Nanobody variants against a DUF2442 domain-containing protein

The target, a DUF2442 domain-containing protein from Alphaproteobacteria: MSTLEIDVGDIRPVAVEFTADELVVTLADGRRIATPLDWYPSLLHASAAARTNFELMPMGIHWPELDEDLGIAGMLRGRSATRASQA

The starting nanobody: QVQLVETGGGLVQPGGSLRLSCTASGFTFSSYYMHWVRQAPGKGLEWLSSINKKRGKARYADSVKGRFTISRDNAKNTLYLQMNSLQPDDTAVYFCARSVFGNDIEDFDYWGQGTQVTVSS

The site centers on a target strand running from Asp67 to Gly71, which begins with three acidic residues. Binder Tyr33 in CDR1 and residues 52 to 55 in CDR2 meet this acidic stretch, while CDR3 continues along the strand to a helix bearing target Gly74 and Arg77. Residues are numbered sequentially along each chain, not by an antibody scheme.

All structures and effects on binding described here come from computation, not experiment. Each variant is compared with the working design, the best so far, which at first is the starting nanobody.

What does R59Y do in CDR2?

Result: It ranks worse. Binder Arg59 only grazes target Arg83, and the tyrosine variant cannot be placed reliably on the target, so the contacts do not explain the loss.

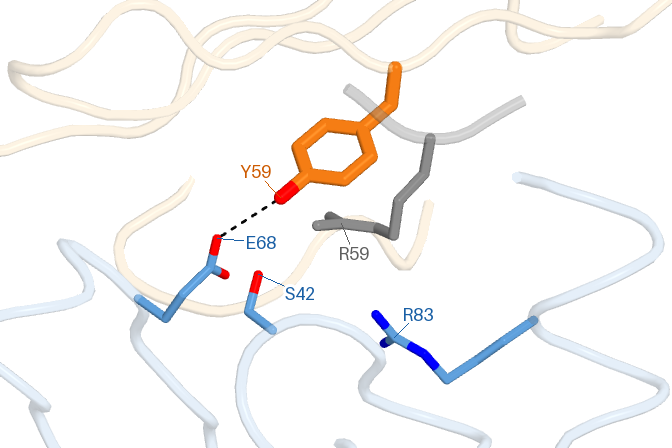
R59Y near target Ser42, Glu68 and Arg83, with the old side chain in gray, the new one in orange and target residues in blue. Throughout, dashed lines are the polar contacts of just the one model drawn; a bond that most other predictions lack is treated as absent in the text.

How does I105L fare in CDR3?

Result: The edit is computed to be unfavorable. Binder Ile105 has no steady contact with the target, and the variant yields no dependable model of the complex. Moving the side chain's branch point may alter the loop's shape, though that is conjecture.

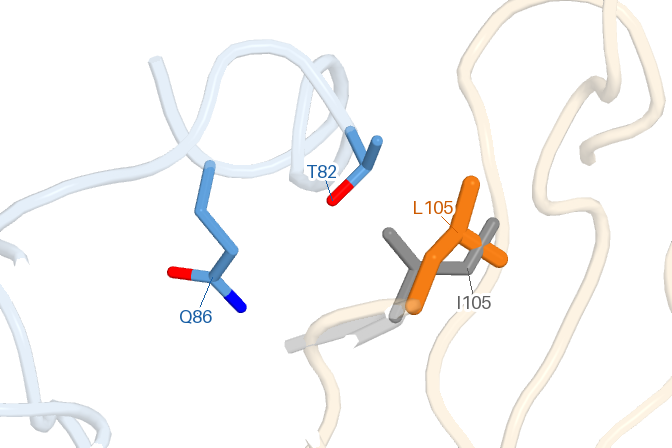
I105L, with target Thr82 and Gln86.

What happens with K53N + D107E, in CDR2 and CDR3?

Result: The pair underperforms in silico. In the working design, binder Lys53 forms a salt bridge with target Asp69, and binder Asp107 with target Arg77. Asparagine removes the first charge, while glutamate holds the second farther out. The new contacts are uncertain, and neither edit can be blamed alone.

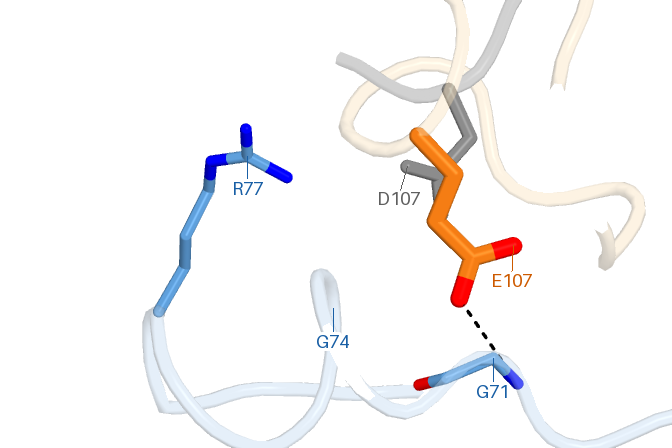
D107E, with target Gly71, Gly74 and Arg77.

How does K53R compare?

Result: It ranks worse. Arginine keeps the positive charge that binder Lys53 offers target Asp69, yet no trustworthy pose emerges. This suggests that side-chain shape matters here as well as charge.

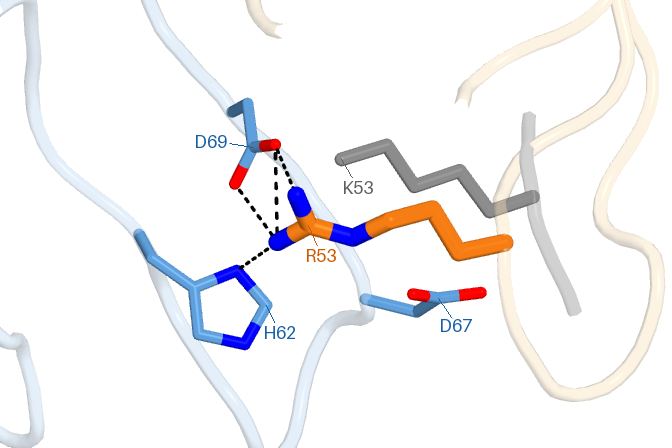
K53R, with target His62, Asp67 and Asp69.

What is the effect of Y33R in CDR1?

Result: This variant underperforms in silico. Binder Tyr33 lies against target Asp69 and hydrogen bonds to its backbone, whereas the arginine's placement is unresolved. A positive charge beside the acidic strand apparently does not replace the ring and its hydroxyl.

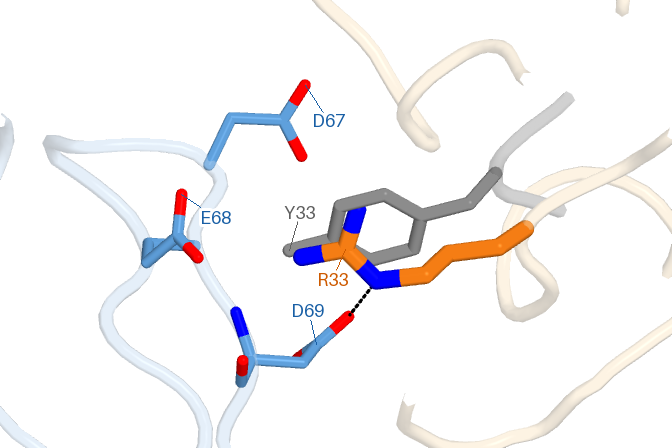
Y33R, with target Asp67, Glu68 and Asp69.

What comes of R55K + K57R in CDR2?

Result: The pair ranks better and becomes the working design. Binder Lys55 keeps the arginine's backbone hydrogen bond and packing with target Asp67. Where binder Lys57 only brushes target Ser42, Arg57 forms a salt bridge with target Glu68 and a hydrogen bond to the backbone of target Leu66. Arginine's broad, charged end group can serve both partners, making K57R the likelier source of the gain, although no variant isolates it.

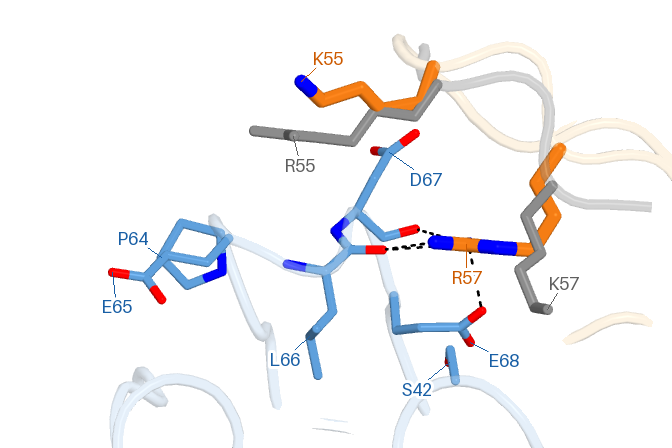
R55K + K57R, with target residues including Ser42, Leu66, Asp67 and Glu68.

How does the design respond to K55L + F101D?

Result: It ranks far worse, and its bound arrangement is unclear. Before the edits, binder Lys55 rests on target Asp67, and binder Phe101 in CDR3 covers target Met57, Met59, Gly60 and Asp69 to Gly71. Aspartate would put a negative charge on a largely nonpolar patch beside an acid. That is a plausible cause, but the two edits are not separated here.

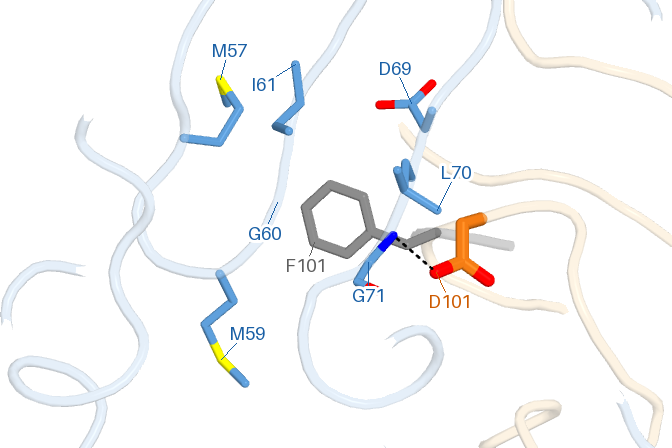
F101D, with target residues including Met57, Met59, Asp69 and Leu70.

What does N52K do in CDR2?

Result: It is computed to be unfavorable. Binder Asn52 hydrogen bonds to target Glu68 and the backbone of target Asp67. The variant has no reliable pose, but lysine may be too long for a position so near the strand, despite its complementary charge.

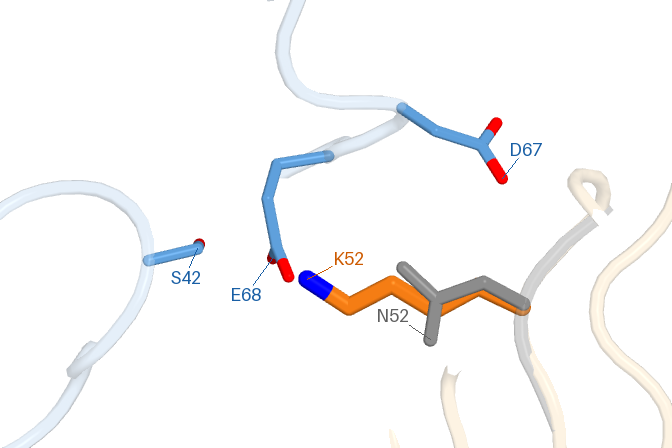
N52K laid onto the earlier design's pose, with target Ser42, Asp67 and Glu68.

What follows from D107Q in CDR3?

Result: The variant outperforms the working design in silico and takes its place. The salt bridge from binder Asp107 to target Arg77 is gone, and Gln107 only skims target Ala73 and Arg77. These contacts do not account for the gain. With binder Asp104 and Glu106 also near that arginine, another acid may be surplus.

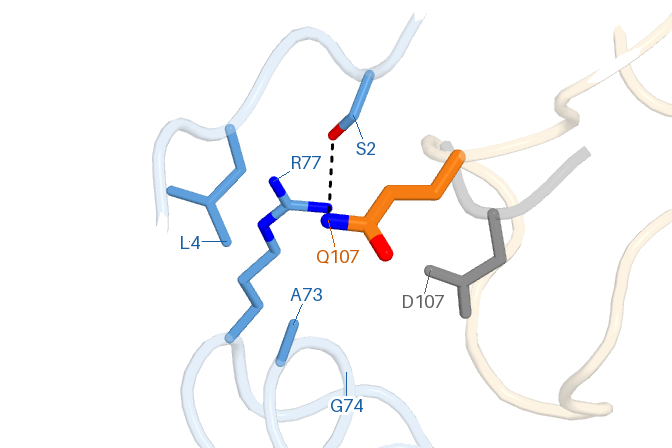
D107Q, with target residues including Ala73, Gly74 and Arg77.

How does A58T fare in CDR2?

Result: It ranks about the same and is not kept. Binder Ala58 shares a backbone hydrogen bond with target Ala87, while Thr58 makes no lasting contact. Binder Arg57 also loses its bond to the backbone of target Asp67, so these particular bonds seem to count for little.

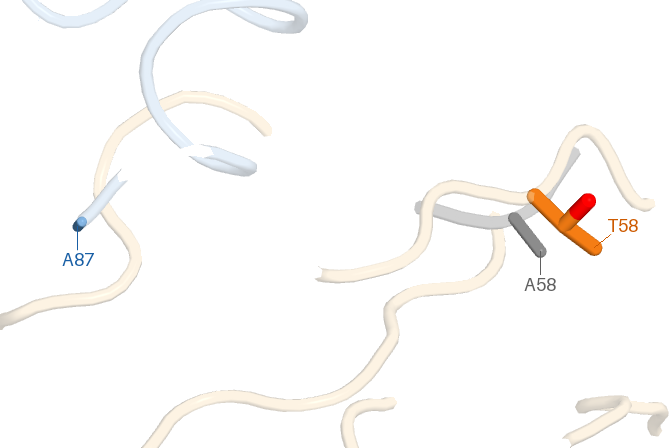
A58T, with target Ala87.

What is the effect of N52S?

Result: The edit is computed to be favorable and is carried forward. In the working design, binder Asn52 hydrogen bonds to the backbone of target Asp67. Ser52 also bonds to that aspartate, and binder Tyr33 now reaches its backbone. A small polar residue may let its neighbors settle against the strand, which would also fit the outcome with lysine.

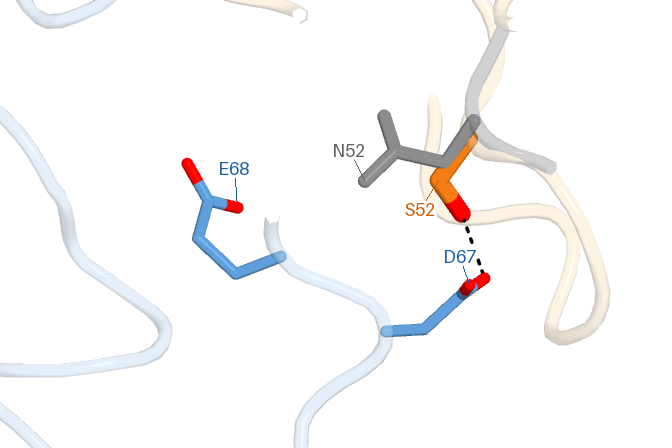
N52S, with target Asp67 and Glu68.

What does K55L do on its own?

Result: The ranking is essentially unchanged, and binder Lys55 stays. Leucine gives up a hydrogen bond to the backbone of target Glu65 but retains the backbone bond and packing with target Asp67, neither of which requires a charge. This points to F101D as the cause of the large drop with K55L + F101D, though the working design has changed since.

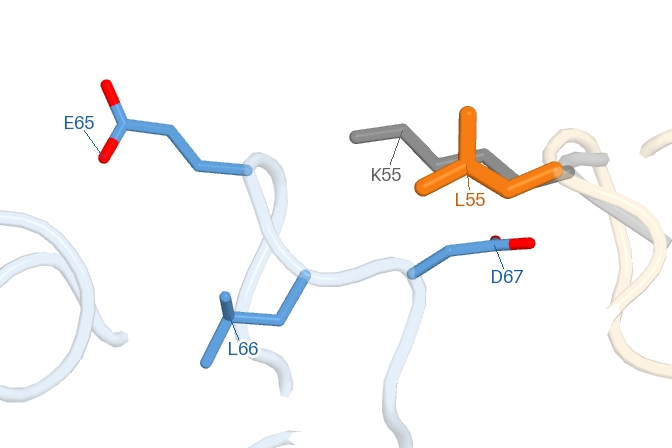
K55L, with target Glu65, Leu66 and Asp67.

How does R59F compare?

Result: It ranks better and joins the working design. Binder Arg59 by now lies along target Ala81, Ala84 and Ser85 in the C-terminal tail, whereas Phe59 rests against target Arg83. Binder framework residue Trp47 moves from target Ala84 to Ala81, and the backbone of binder Gly102 gains a hydrogen bond to target Thr82. The tail may be better seated, even though binder Arg57 comes close to the like charge of target Arg83. Tyrosine ranks worse in the starting design, so the benefit may depend on the intervening edits or on lacking the hydroxyl.

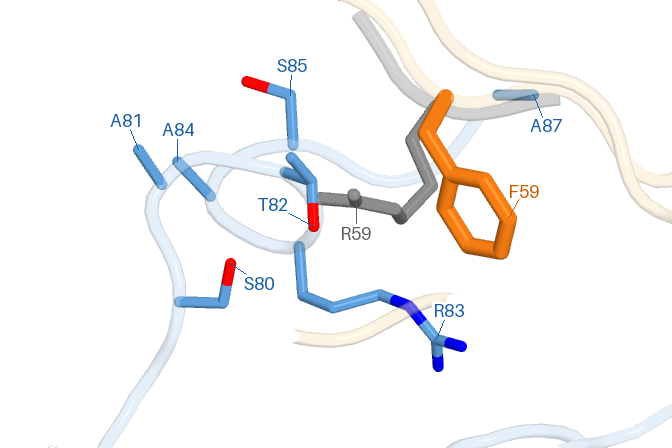
R59F, with target residues including Ala81, Thr82, Arg83, Ala84 and Ser85.

What happens with K53E + F59S?

Result: The pair is computed to be strongly unfavorable, with no convincing model of the complex. Glutamate puts a like charge where binder Lys53 pairs with target Asp69, and serine removes the ring that meets target Arg83. Either could hurt, and their shares are unknown.

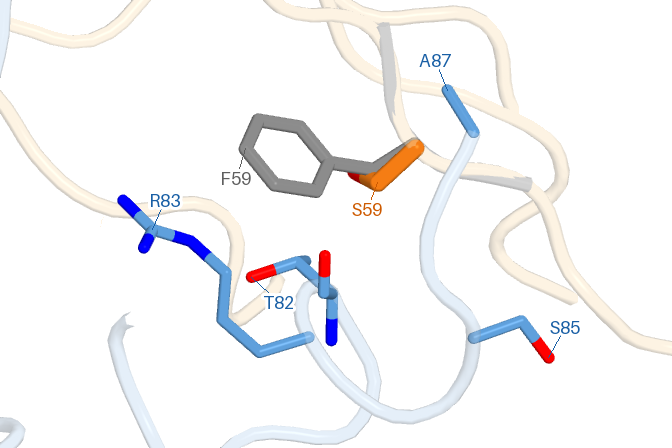
F59S laid onto the earlier design's pose, with target Thr82, Arg83, Ser85 and Ala87.

What does G102A do in CDR3?

Result: It underperforms by a wide margin in silico. The backbone of binder Gly102 hydrogen bonds to target Thr82 and Arg83 and to the backbone of target Asp69. Alanine keeps only the Asp69 bond, and binder Asn103 loses its bond to target Ser80. Even a methyl group seems to displace the tail, and new contact between binder Trp47 and target Ala84 does not compensate.

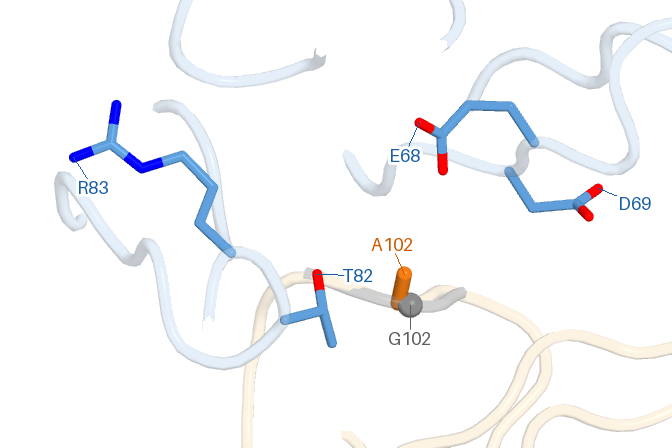
G102A, with target Glu68, Asp69, Thr82 and Arg83.

How does the neighboring edit N103S fare?

Result: It ranks far worse. Binder Asn103 sits against target Leu70, hydrogen bonds to the backbone of target Gly71, and bonds through its own backbone to target Ser80. Serine may be too short to reach the strand, but its position is too uncertain to confirm this.

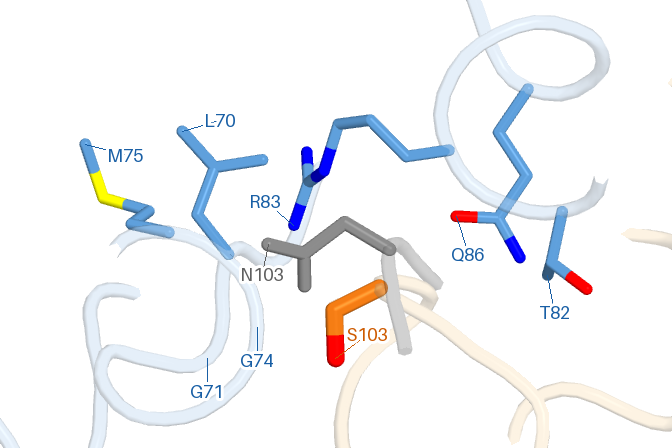
N103S, with target residues including Leu70, Gly71, Gly74 and Met75.

What comes of G102L?

Result: The edit is computed to be unfavorable. Binder Leu102 keeps the backbone bond with target Asp69 but trades the bonds to target Thr82 and Arg83 for packing against Ala81. The pose shifts, with binder Trp47 moving to target Arg83 and binder Phe59 to target Ala81. This repacking may explain why leucine costs less than alanine.

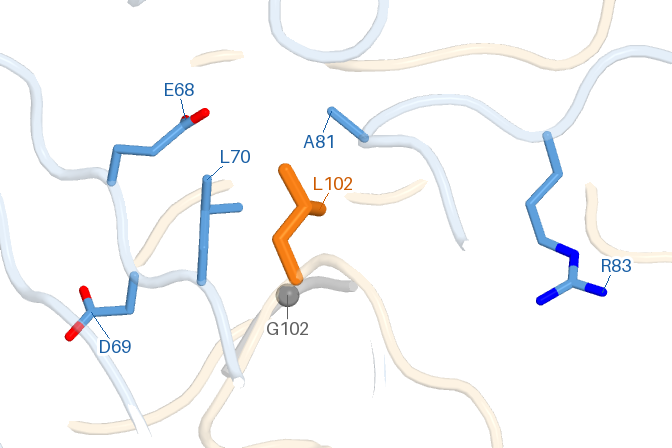
G102L, with target residues including Asp69, Ala81 and Arg83.

What does K53R do in the present working design?

Result: Here it ranks far worse. Binder Arg53 keeps the salt bridge with target Asp69 and the backbone bond to target Asp67, and adds a hydrogen bond to target His62. However, lysine's packing against Asp69 is lost, as are the contacts of binder Trp47 with target Ala81 and binder Gly102 with target Arg83. The bulkier group may disturb the fit well beyond its own position.

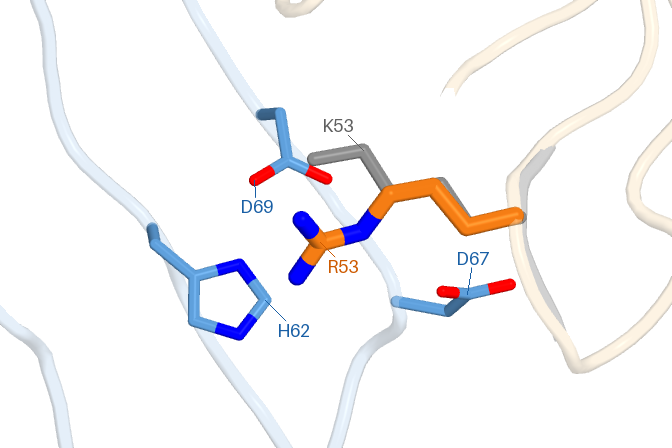
K53R, with target His62, Asp67 and Asp69.

The best design overall carries N52S + R55K + K57R + R59F + D107Q. It ranks far better than the start, and its interface is predicted with moderate confidence.

Its sequence: QVQLVETGGGLVQPGGSLRLSCTASGFTFSSYYMHWVRQAPGKGLEWLSSISKKKGRAFYADSVKGRFTISRDNAKNTLYLQMNSLQPDDTAVYFCARSVFGNDIEQFDYWGQGTQVTVSS

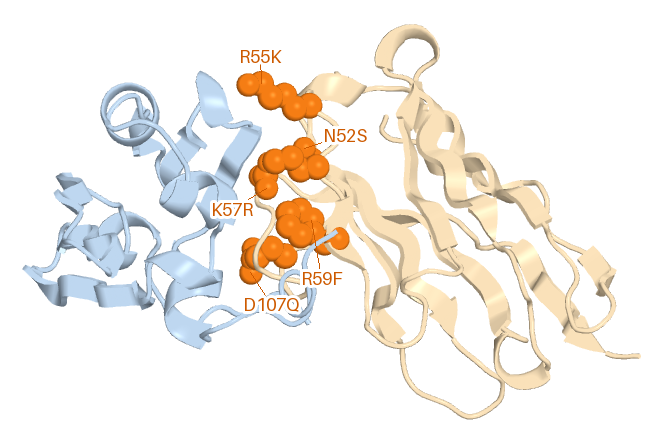
The whole final complex, with the target in pale blue, the binder in pale orange and side chains that differ from the start as orange spheres.

The predictions favor a binder that meets the target's acidic strand, Asp67 to Asp69, with hydrogen bonds and well-placed positive charges. On the binder, that means tyrosine at 33, a small polar serine at 52, lysine at 53 and probably arginine at 57. Binder positions 54 and 55 bond through their backbones, and 55 accepts leucine about as well as lysine. Adding positive charge indiscriminately is disfavored, as Y33R and N52K show, and arginine is no substitute for binder Lys53.

In CDR3, the models favor binder Phe101 over the patch around target Met59 and Leu70, glycine at 102 between strand and tail, and asparagine at 103. Binder Asp104 pairs with target Arg77, while position 107 does better as a neutral glutamine. Against the target's tail, binder Trp47 and Phe59 supply aromatic packing, although the tail's contacts vary between models and deserve more caution. The changes to avoid in CDR3 are a side chain at 102, a shorter one at 103, leucine at 105 and, most likely, an acid at 101.